Nanobody design against a DUF7344 domain protein

The target was a DUF7344 domain-containing protein from Natronorubrum texcoconense: MIRHDATVVSMANTALPFKSPPEPELLARYQRILDCLDSLSGAVPVDRLADELLALEPAADVERIRIRLHHSDLPRLEDTGVLSYDRTRRHVRLLE

The starting binder was a 113-residue nanobody: QVQLQESGGGLVQAGGSLRLSCAASGNIRSNDSMGWYRQAPGKEREFVAAIVSGRLTLYADSVKGRFTISRDNAKNTVYLQMNSLKPEDTAVYYCASDGGKYWGQGTQVTVSS

In silico complex, binder last:
Amino acid sequence: MIRHDATVVSMANTALPFKSPPEPELLARYQRILDCLDSLSGAVPVDRLADELLALEPAADVERIRIRLHHSDLPRLEDTGVLSYDRTRRHVRLLE
Amino acid sequence: QVQLQESGGGLVQAGGSLRLSCAASGNIRSNDSMGWYRQAPGKEREFVAAIVSGRLTLYADSVKGRFTISRDNAKNTVYLQMNSLKPEDTAVYYCASDGGKYWGQGTQVTVSS
Repeated sequence: MIRHDATVVSMANTALPFKSPPEPELLARYQRILDCLDSLSGAVPVDRLADELLALEPAADVERIRIRLHHSDLPRLEDTGVLSYDRTRRHVRLLE
Repeated sequence: QVQLQESGGGLVQAGGSLRLSCAASGNIRSNDSMGWYRQAPGKEREFVAAIVSGRLTLYADSVKGRFTISRDNAKNTVYLQMNSLKPEDTAVYYCASDGGKYWGQGTQVTVSS
């Protein structure tokens, strides 16, 4: 089941005529992540990023945000080339 | 309140090009995510392309290499340059912003073989 790459067809259901791209809510979540990283500069600890996102996401808790970042959002964003994610150190950096 | 207006659709022969525009007005931030979706008759709406945070562009696999999304922040306008058009690209194209909170009315693109 592929659900971590914004450009890769997910498993999706058999009724879909096209590959499953990111939903609008996912795009809004990516926007918040990238905006936070842009404001923080440099290599950003995931815990710091999660704290910043907690203030922006309704009904979220920080543990859920950290899990989603580590397992889904940051790997998928890294696949696009917009950032690098050091999974061992749990640091993320915008590329450019 | 944000209003989105698409333009630039039309009839074009396969292999041709079109440029769609999505003008945003109202209380919109210059770096809000904006994207294009399309819906062909009898099919579900599908994602085409998006520009996120002014940094990230995303494309559906079916349009990669043929379509290019761009944004003119001074005009609050997002463009979709569509090259090497195929009959399969025939659809109504919709612009969306703010995670899908706002949608335009759509512009028809018809690619004849």

The site centred on a helical stretch of the target, from Pro24 to Asp38, and its neighbouring loops. In the starting model, binder Asn31, Asp32, Ser33 and Ser53 hydrogen-bonded to target Gln31 or Asp35, and binder Arg55 formed a salt bridge with target Asp38. Binder Ala50, Val52 and Leu56 covered a largely nonpolar patch that included target Leu27, Tyr30 and Leu34.

All structures and binding outcomes here were predicted, and none was measured. Residues are numbered sequentially along each chain, without an antibody numbering scheme. Each round made substitutions in the current lead, initially the starting binder, and was compared with it.

In round 1, the Gly54 to Asn variant was predicted to bind about as well as the current lead. The pose shifted, but neither residue at this CDR2 position made a steady contact with the target, which may explain the indifference. Gly54 was kept.

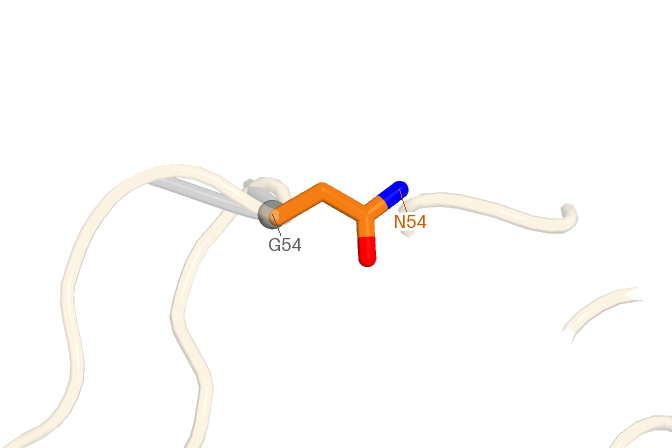
Gly54 to Asn, with the old side chain gray and the new one orange; target residues, blue in the close-ups, are too distant to appear here. Only one of the repeated predictions is pictured each time, with dashes for its possible hydrogen bonds; the discussion ignores those that don't recur across predictions.

With Asp32 to Ser and Leu56 to Ile in place in round 2, the binder was expected to bind worse. Asp32 in CDR1 had hydrogen-bonded to target Gln31, while Leu56 in CDR2 had rested against target Leu34, Thr80 and Val82. The variant could not be placed reliably, so neither substitution could be singled out, and both were dropped.

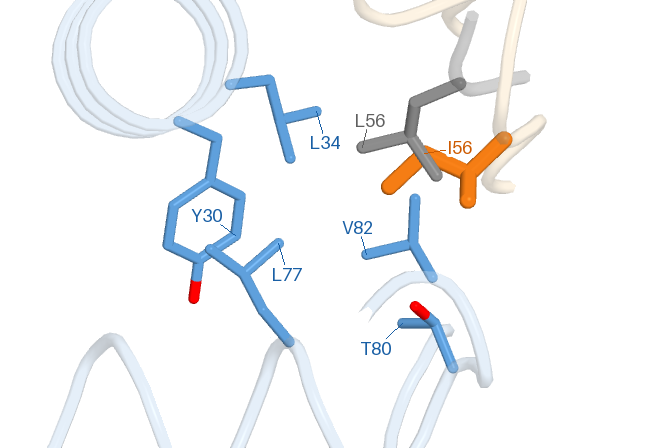
Leu56 to Ile, with target Tyr30, Leu34, Leu77, Thr80 and Val82.

Round 3, Leu56 to Tyr with Gly99 to Asn, weakened predicted affinity. No dependable model of the complex emerged. A large polar ring may have fitted poorly where leucine had lain, but the change to Gly99, which had skimmed target Pro24, Glu25 and Ala28 from CDR3, could also have contributed. Neither was kept.

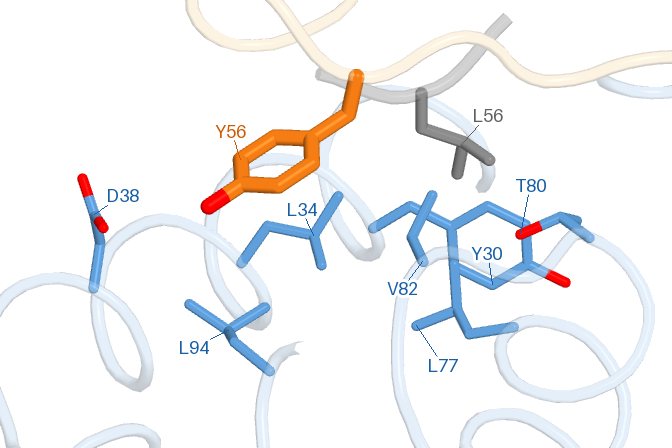
Leu56 to Tyr, with target Tyr30, Leu34, Thr80 and Val82 among the residues shown.

The round 4 variant, Val52 to Tyr with Tyr59 to Ser, was predicted to bind far worse. Its placement was uncertain. In CDR2, Val52 had nestled among target Leu27, Tyr30 and Gln31, whereas Tyr59 had no lasting contact. Crowding at position 52 was therefore a reasonable suspicion, though untested alone. The pair was discarded.

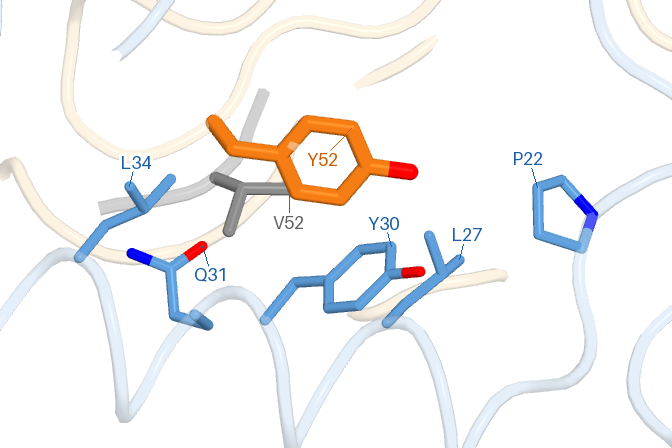
Val52 to Tyr, with target Pro22, Leu27, Tyr30, Gln31 and Leu34.

With Tyr59 to Arg in round 5, modelled binding was about the same. The pose moved and the arginine brushed target Leu16, where tyrosine had made no steady contact. A glancing touch on a nonpolar residue presumably offered the charged side chain little. Tyr59 stayed.

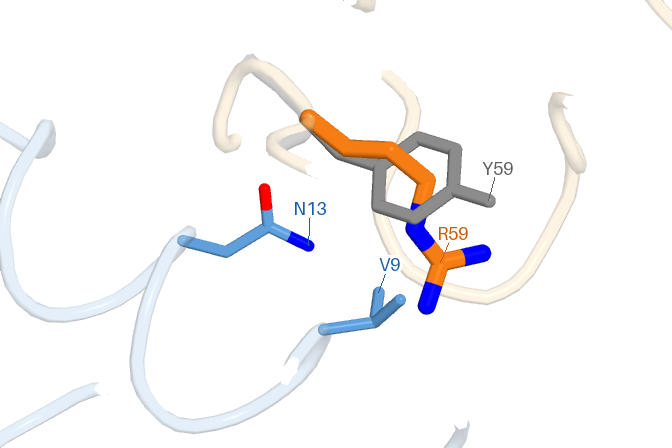
Tyr59 to Arg near target Val9 and Asn13, with the old binder overlaid on the new pose.

Round 6, Asp32 to Glu with Ser53 to Asn, improved predicted affinity. In a shifted pose, Glu32 preserved the hydrogen bond to target Gln31. Asn53 in CDR2 retained serine's contact with target Leu34 and its hydrogen bond to Asp35, and added one to Asp38. The longer amide plausibly suited these adjacent acids, although its effect was not separated from that of Glu32. Both entered the current lead.

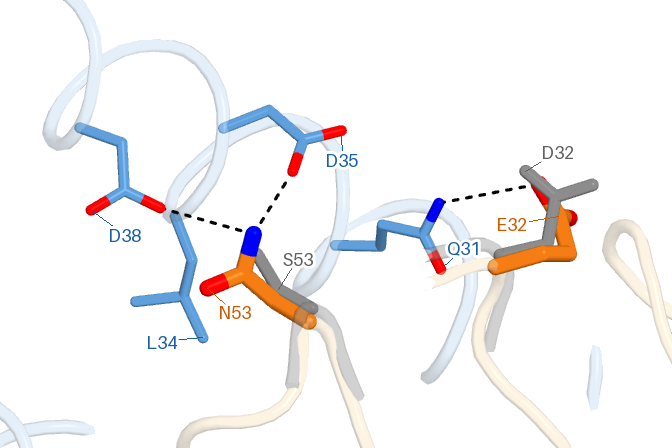
Ser53 to Asn and Asp32 to Glu, with target Gln31, Leu34, Asp35 and Asp38.

In round 7, the Ser33 to His variant was predicted to bind better. This CDR1 serine had engaged only target Gln31. Histidine kept the backbone hydrogen bond there, gave up the side-chain one, and lay against target Leu27 and Ala28, suggesting that a ring covered the helix surface more effectively.

As the pose adjusted, binder Asn31 and Asn53 gained backbone hydrogen bonds to target Gln31, and Asn31 also bonded to Asp35. Binder Glu32 lost its hydrogen bond, Arg55 a salt bridge to target Glu96, and Leu56 its contact with target Val82. His33 was carried forward.

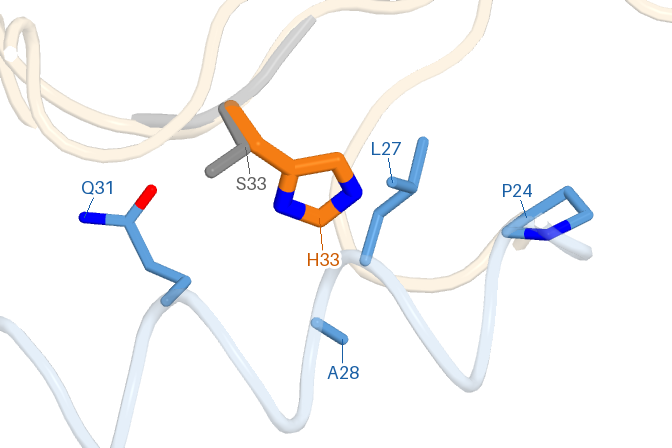
Ser33 to His beside target Pro24, Leu27, Ala28 and Gln31, with the old binder overlaid on the new pose.

With Gly99 to Met in round 8, the binder was expected to bind worse. Methionine pressed against target Glu25 and Ala28, which glycine had only grazed, and the pose shifted. The added contact did not explain the decline; CDR3 may have needed glycine's small size or backbone freedom. Gly99 was retained.

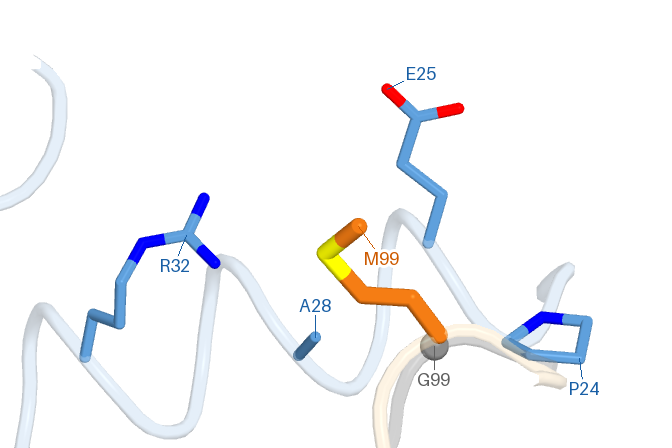
Gly99 to Met, with target Pro24, Glu25, Ala28 and Arg32.

Round 9, Leu58 to Gln, greatly weakened predicted affinity. Leu58 in CDR2 had sat against target Val8 and Pro22, and the variant had no trustworthy pose. A polar amide was probably a poor replacement between these nonpolar residues, so leucine stayed.

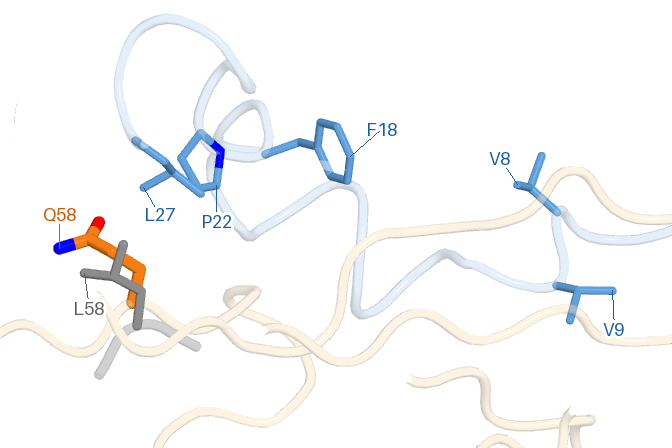
Leu58 to Gln, with target Val8, Val9, Phe18, Pro22 and Leu27.

The round 10 variant, Leu58 to Tyr with Gly100 to Glu, was predicted to bind far worse. Tyrosine met target Pro22 and Leu27 instead of Val8 and Pro22, while Glu100 in CDR3 leaned on target Pro24, which glycine had hardly reached. In the altered pose, binder Arg29 lost a salt bridge to target Asp35, and binder Ala50 and Arg55 parted from target Leu27 and Val82, respectively. Either larger side chain might have displaced the binder, and neither was kept.

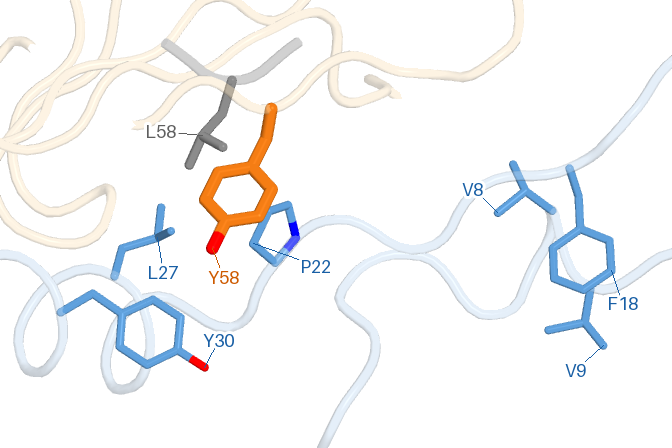
Leu58 to Tyr, with target Val8, Phe18, Pro22 and Leu27 among the residues shown.

With Leu56 to Thr and Gly100 to Met in round 11, modelled binding was far worse. Leu56 had been touching target Thr80, and Gly100 had just reached target Pro24. With no reliable structure for the variant, lost nonpolar surface at 56 could not be distinguished from added bulk at 100. Both were dropped.

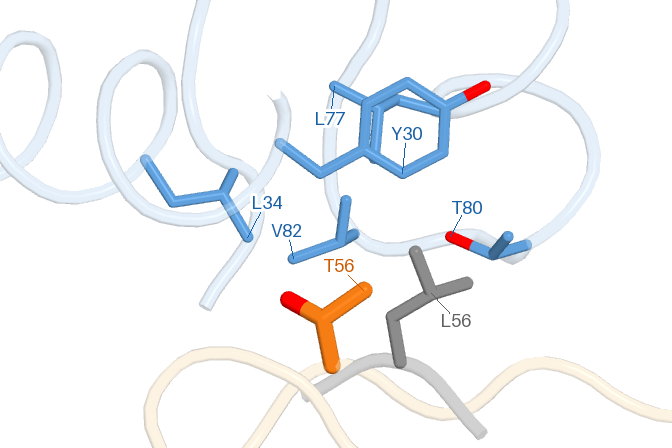
Leu56 to Thr, with target Tyr30, Leu34, Leu77, Thr80 and Val82.

Round 12, Gly54 to Asn with Thr57 to Val, improved predicted affinity. The pose shifted, and Asn54 lightly touched target Val8, where glycine had had no steady partner. In CDR2, Thr57 had grazed target Met11, whereas Val57 settled against target Val9. Exchanging a hydroxyl for a methyl plausibly suited that nonpolar neighbour. Asn54 alone had been neutral in an earlier background, which pointed towards valine without isolating it. Both joined the current lead.

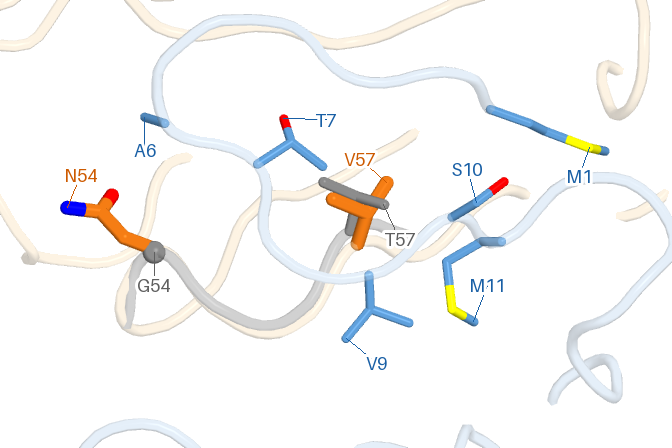
Thr57 to Val and Gly54 to Asn, with nearby target residues including Ala6, Val9 and Met11.

In round 13, the Gly99 to Lys variant was predicted to bind worse. In place of glycine's faint contacts, lysine lay against target Ala28 and brought a positive charge close to target Arg32. The pose changed, with binder Leu56 reaching target Tyr30 and binder Val57 leaving target Val9. Repulsion may have contributed, but uncharged methionine had also fared worse, suggesting a broader preference for glycine. Lysine was not adopted.

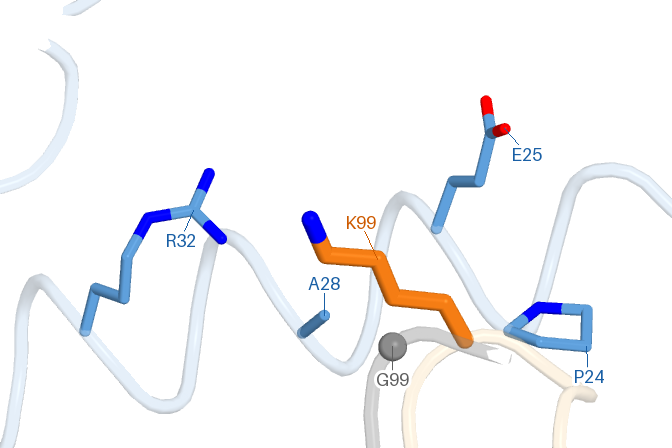
Gly99 to Lys, with target Pro24, Glu25, Ala28 and Arg32.

With Leu56 to Ile and Tyr59 to Arg in round 14, the binder was expected to bind worse. Isoleucine added target Val82 to leucine's contact with Thr80, and position 59 still had no steady partner. However, the shifted pose cost binder Asn31 and Asn53 their hydrogen bonds to target Asp35 and Asp38, respectively, and separated binder Val57 from target Val9. Arg59 had earlier been neutral, so isoleucine's different branching was the likelier, though unproven, cause. The current lead stood.

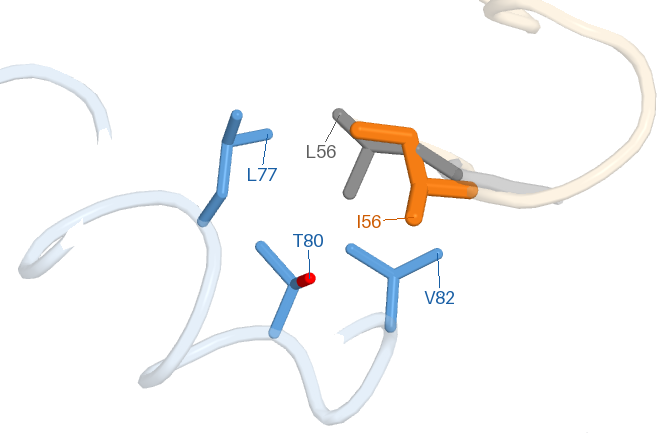
Leu56 to Ile near target Leu77, Thr80 and Val82, with the old binder overlaid on the new pose.

Round 15, Leu58 to Lys, sharply weakened predicted affinity. In the current lead, Leu58 rested on target Phe18; the variant could not be positioned with confidence. As with glutamine, a polar end group seemed ill suited to this nonpolar surface. Leu58 was retained.

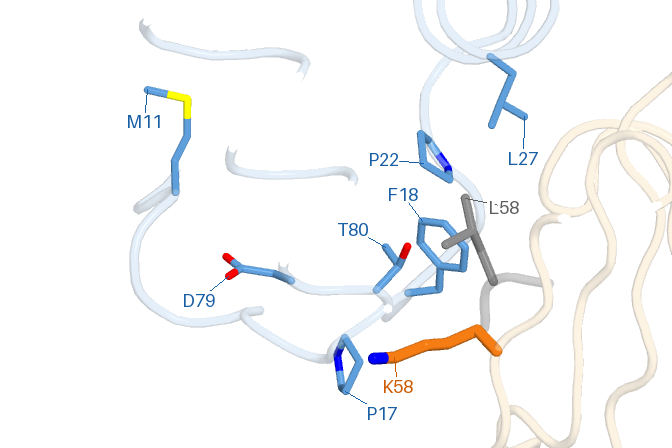
Leu58 to Lys, with target Met11, Pro17, Phe18 and Pro22 among the residues shown.

In round 16, the Asn31 to Gly variant was predicted to bind far worse. This CDR1 asparagine had made a backbone hydrogen bond with target Gln31 and another hydrogen bond with Asp35, whereas glycine merely brushed Gln31. In the rearranged complex, binder Asn53 lost its backbone bond to Gln31 and binder Val52 left target Tyr30. New hydrogen bonds from binder Glu32 and His33 to Gln31 apparently did not compensate. Asn31 seemed to help seat both loops, and it stayed.

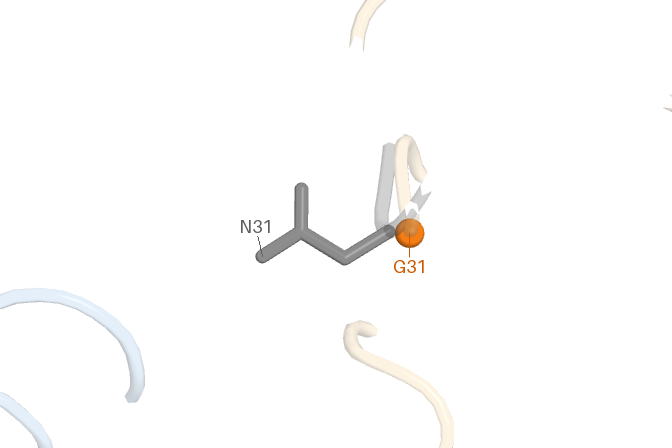
Asn31 to Gly, with the old binder overlaid on the new pose and no target residue near enough to show.

With Val57 to Phe in round 17, modelled binding was about the same. The pose moved, but phenylalanine lay against target Val9 as valine had. The position appeared to accept a larger nonpolar group without benefiting from it, and Val57 remained.

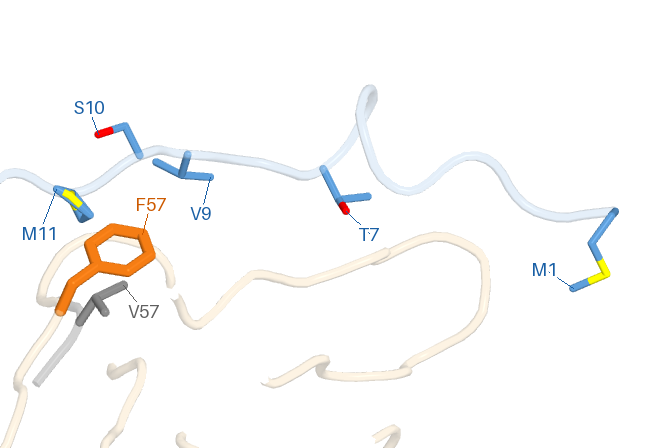
Val57 to Phe, with target Met1, Thr7, Val9, Ser10 and Met11.

Round 18, Glu32 to Asp with His33 to Asn, weakened predicted affinity. The shorter Asp32 scarcely reached target Gln31, against which glutamate had rested. Asn33 kept the backbone hydrogen bond to Gln31 but lost histidine's contacts with target Leu27 and Ala28. The pose shifted, removing binder contacts with target Pro22 and Val9, although binder Arg55 reached target Glu96 and Leu56 reached Tyr30. Reduced coverage of the helix was a plausible explanation, and neither substitution was kept.

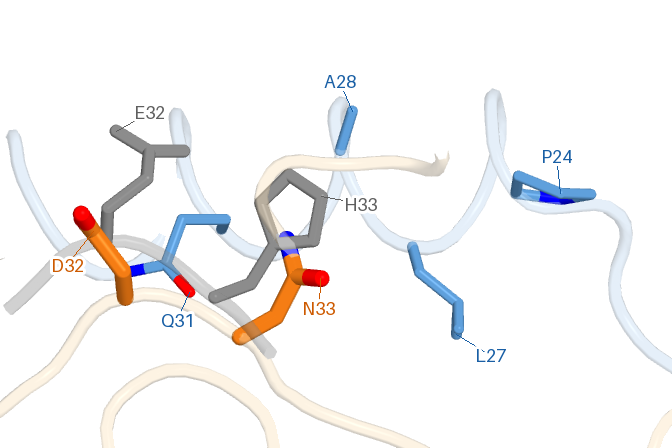
His33 to Asn and Glu32 to Asp, with target Pro24, Leu27, Ala28 and Gln31.

The best design overall came from round 12 and carried Asp32 to Glu, Ser33 to His, Ser53 to Asn, Gly54 to Asn and Thr57 to Val. It had a confidently modelled interface and was predicted to bind far better than the starting binder.

Its sequence was: QVQLQESGGGLVQAGGSLRLSCAASGNIRSNEHMGWYRQAPGKEREFVAAIVNNRLVLYADSVKGRFTISRDNAKNTVYLQMNSLKPEDTAVYYCASDGGKYWGQGTQVTVSS

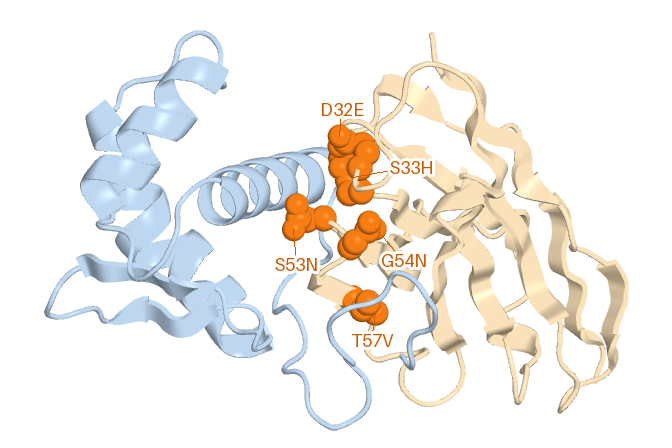
The final complex, with the target pale blue, the binder pale orange and side chains that differ from the start as orange spheres.

The predictions favored a binder whose CDR1 and CDR2 met the target helix with complementary polar groups. Binder Asn31 and Asn53 supplied hydrogen bonds to target Gln31 and Asp35, with Asn53 also reaching Asp38, while binder Arg29 and Arg55 paired with the two acids. At binder position 33, histidine was preferred, its ring covering target Leu27 and Ala28, with Glu32 resting beside it on Gln31.

Around this network, the models favored moderately sized nonpolar binder residues: Val52 against target Leu27 and Tyr30, Leu56 against Thr80, Leu58 against Phe18, and valine or phenylalanine at 57 against Val9. Framework residues Tyr37, Phe47 and Trp103 covered target Pro22 and Pro24, though they were never varied. Binder positions 54 and 59 appeared tolerant.

The clearest things to avoid were glycine at binder position 31, polar or charged residues at 58, and long side chains at 99. Replacing Val52, Leu56 or Gly100 was also disfavored, but only in paired substitutions. Extra contact at one position was often no predicted gain when the pose moved and established interactions were lost elsewhere.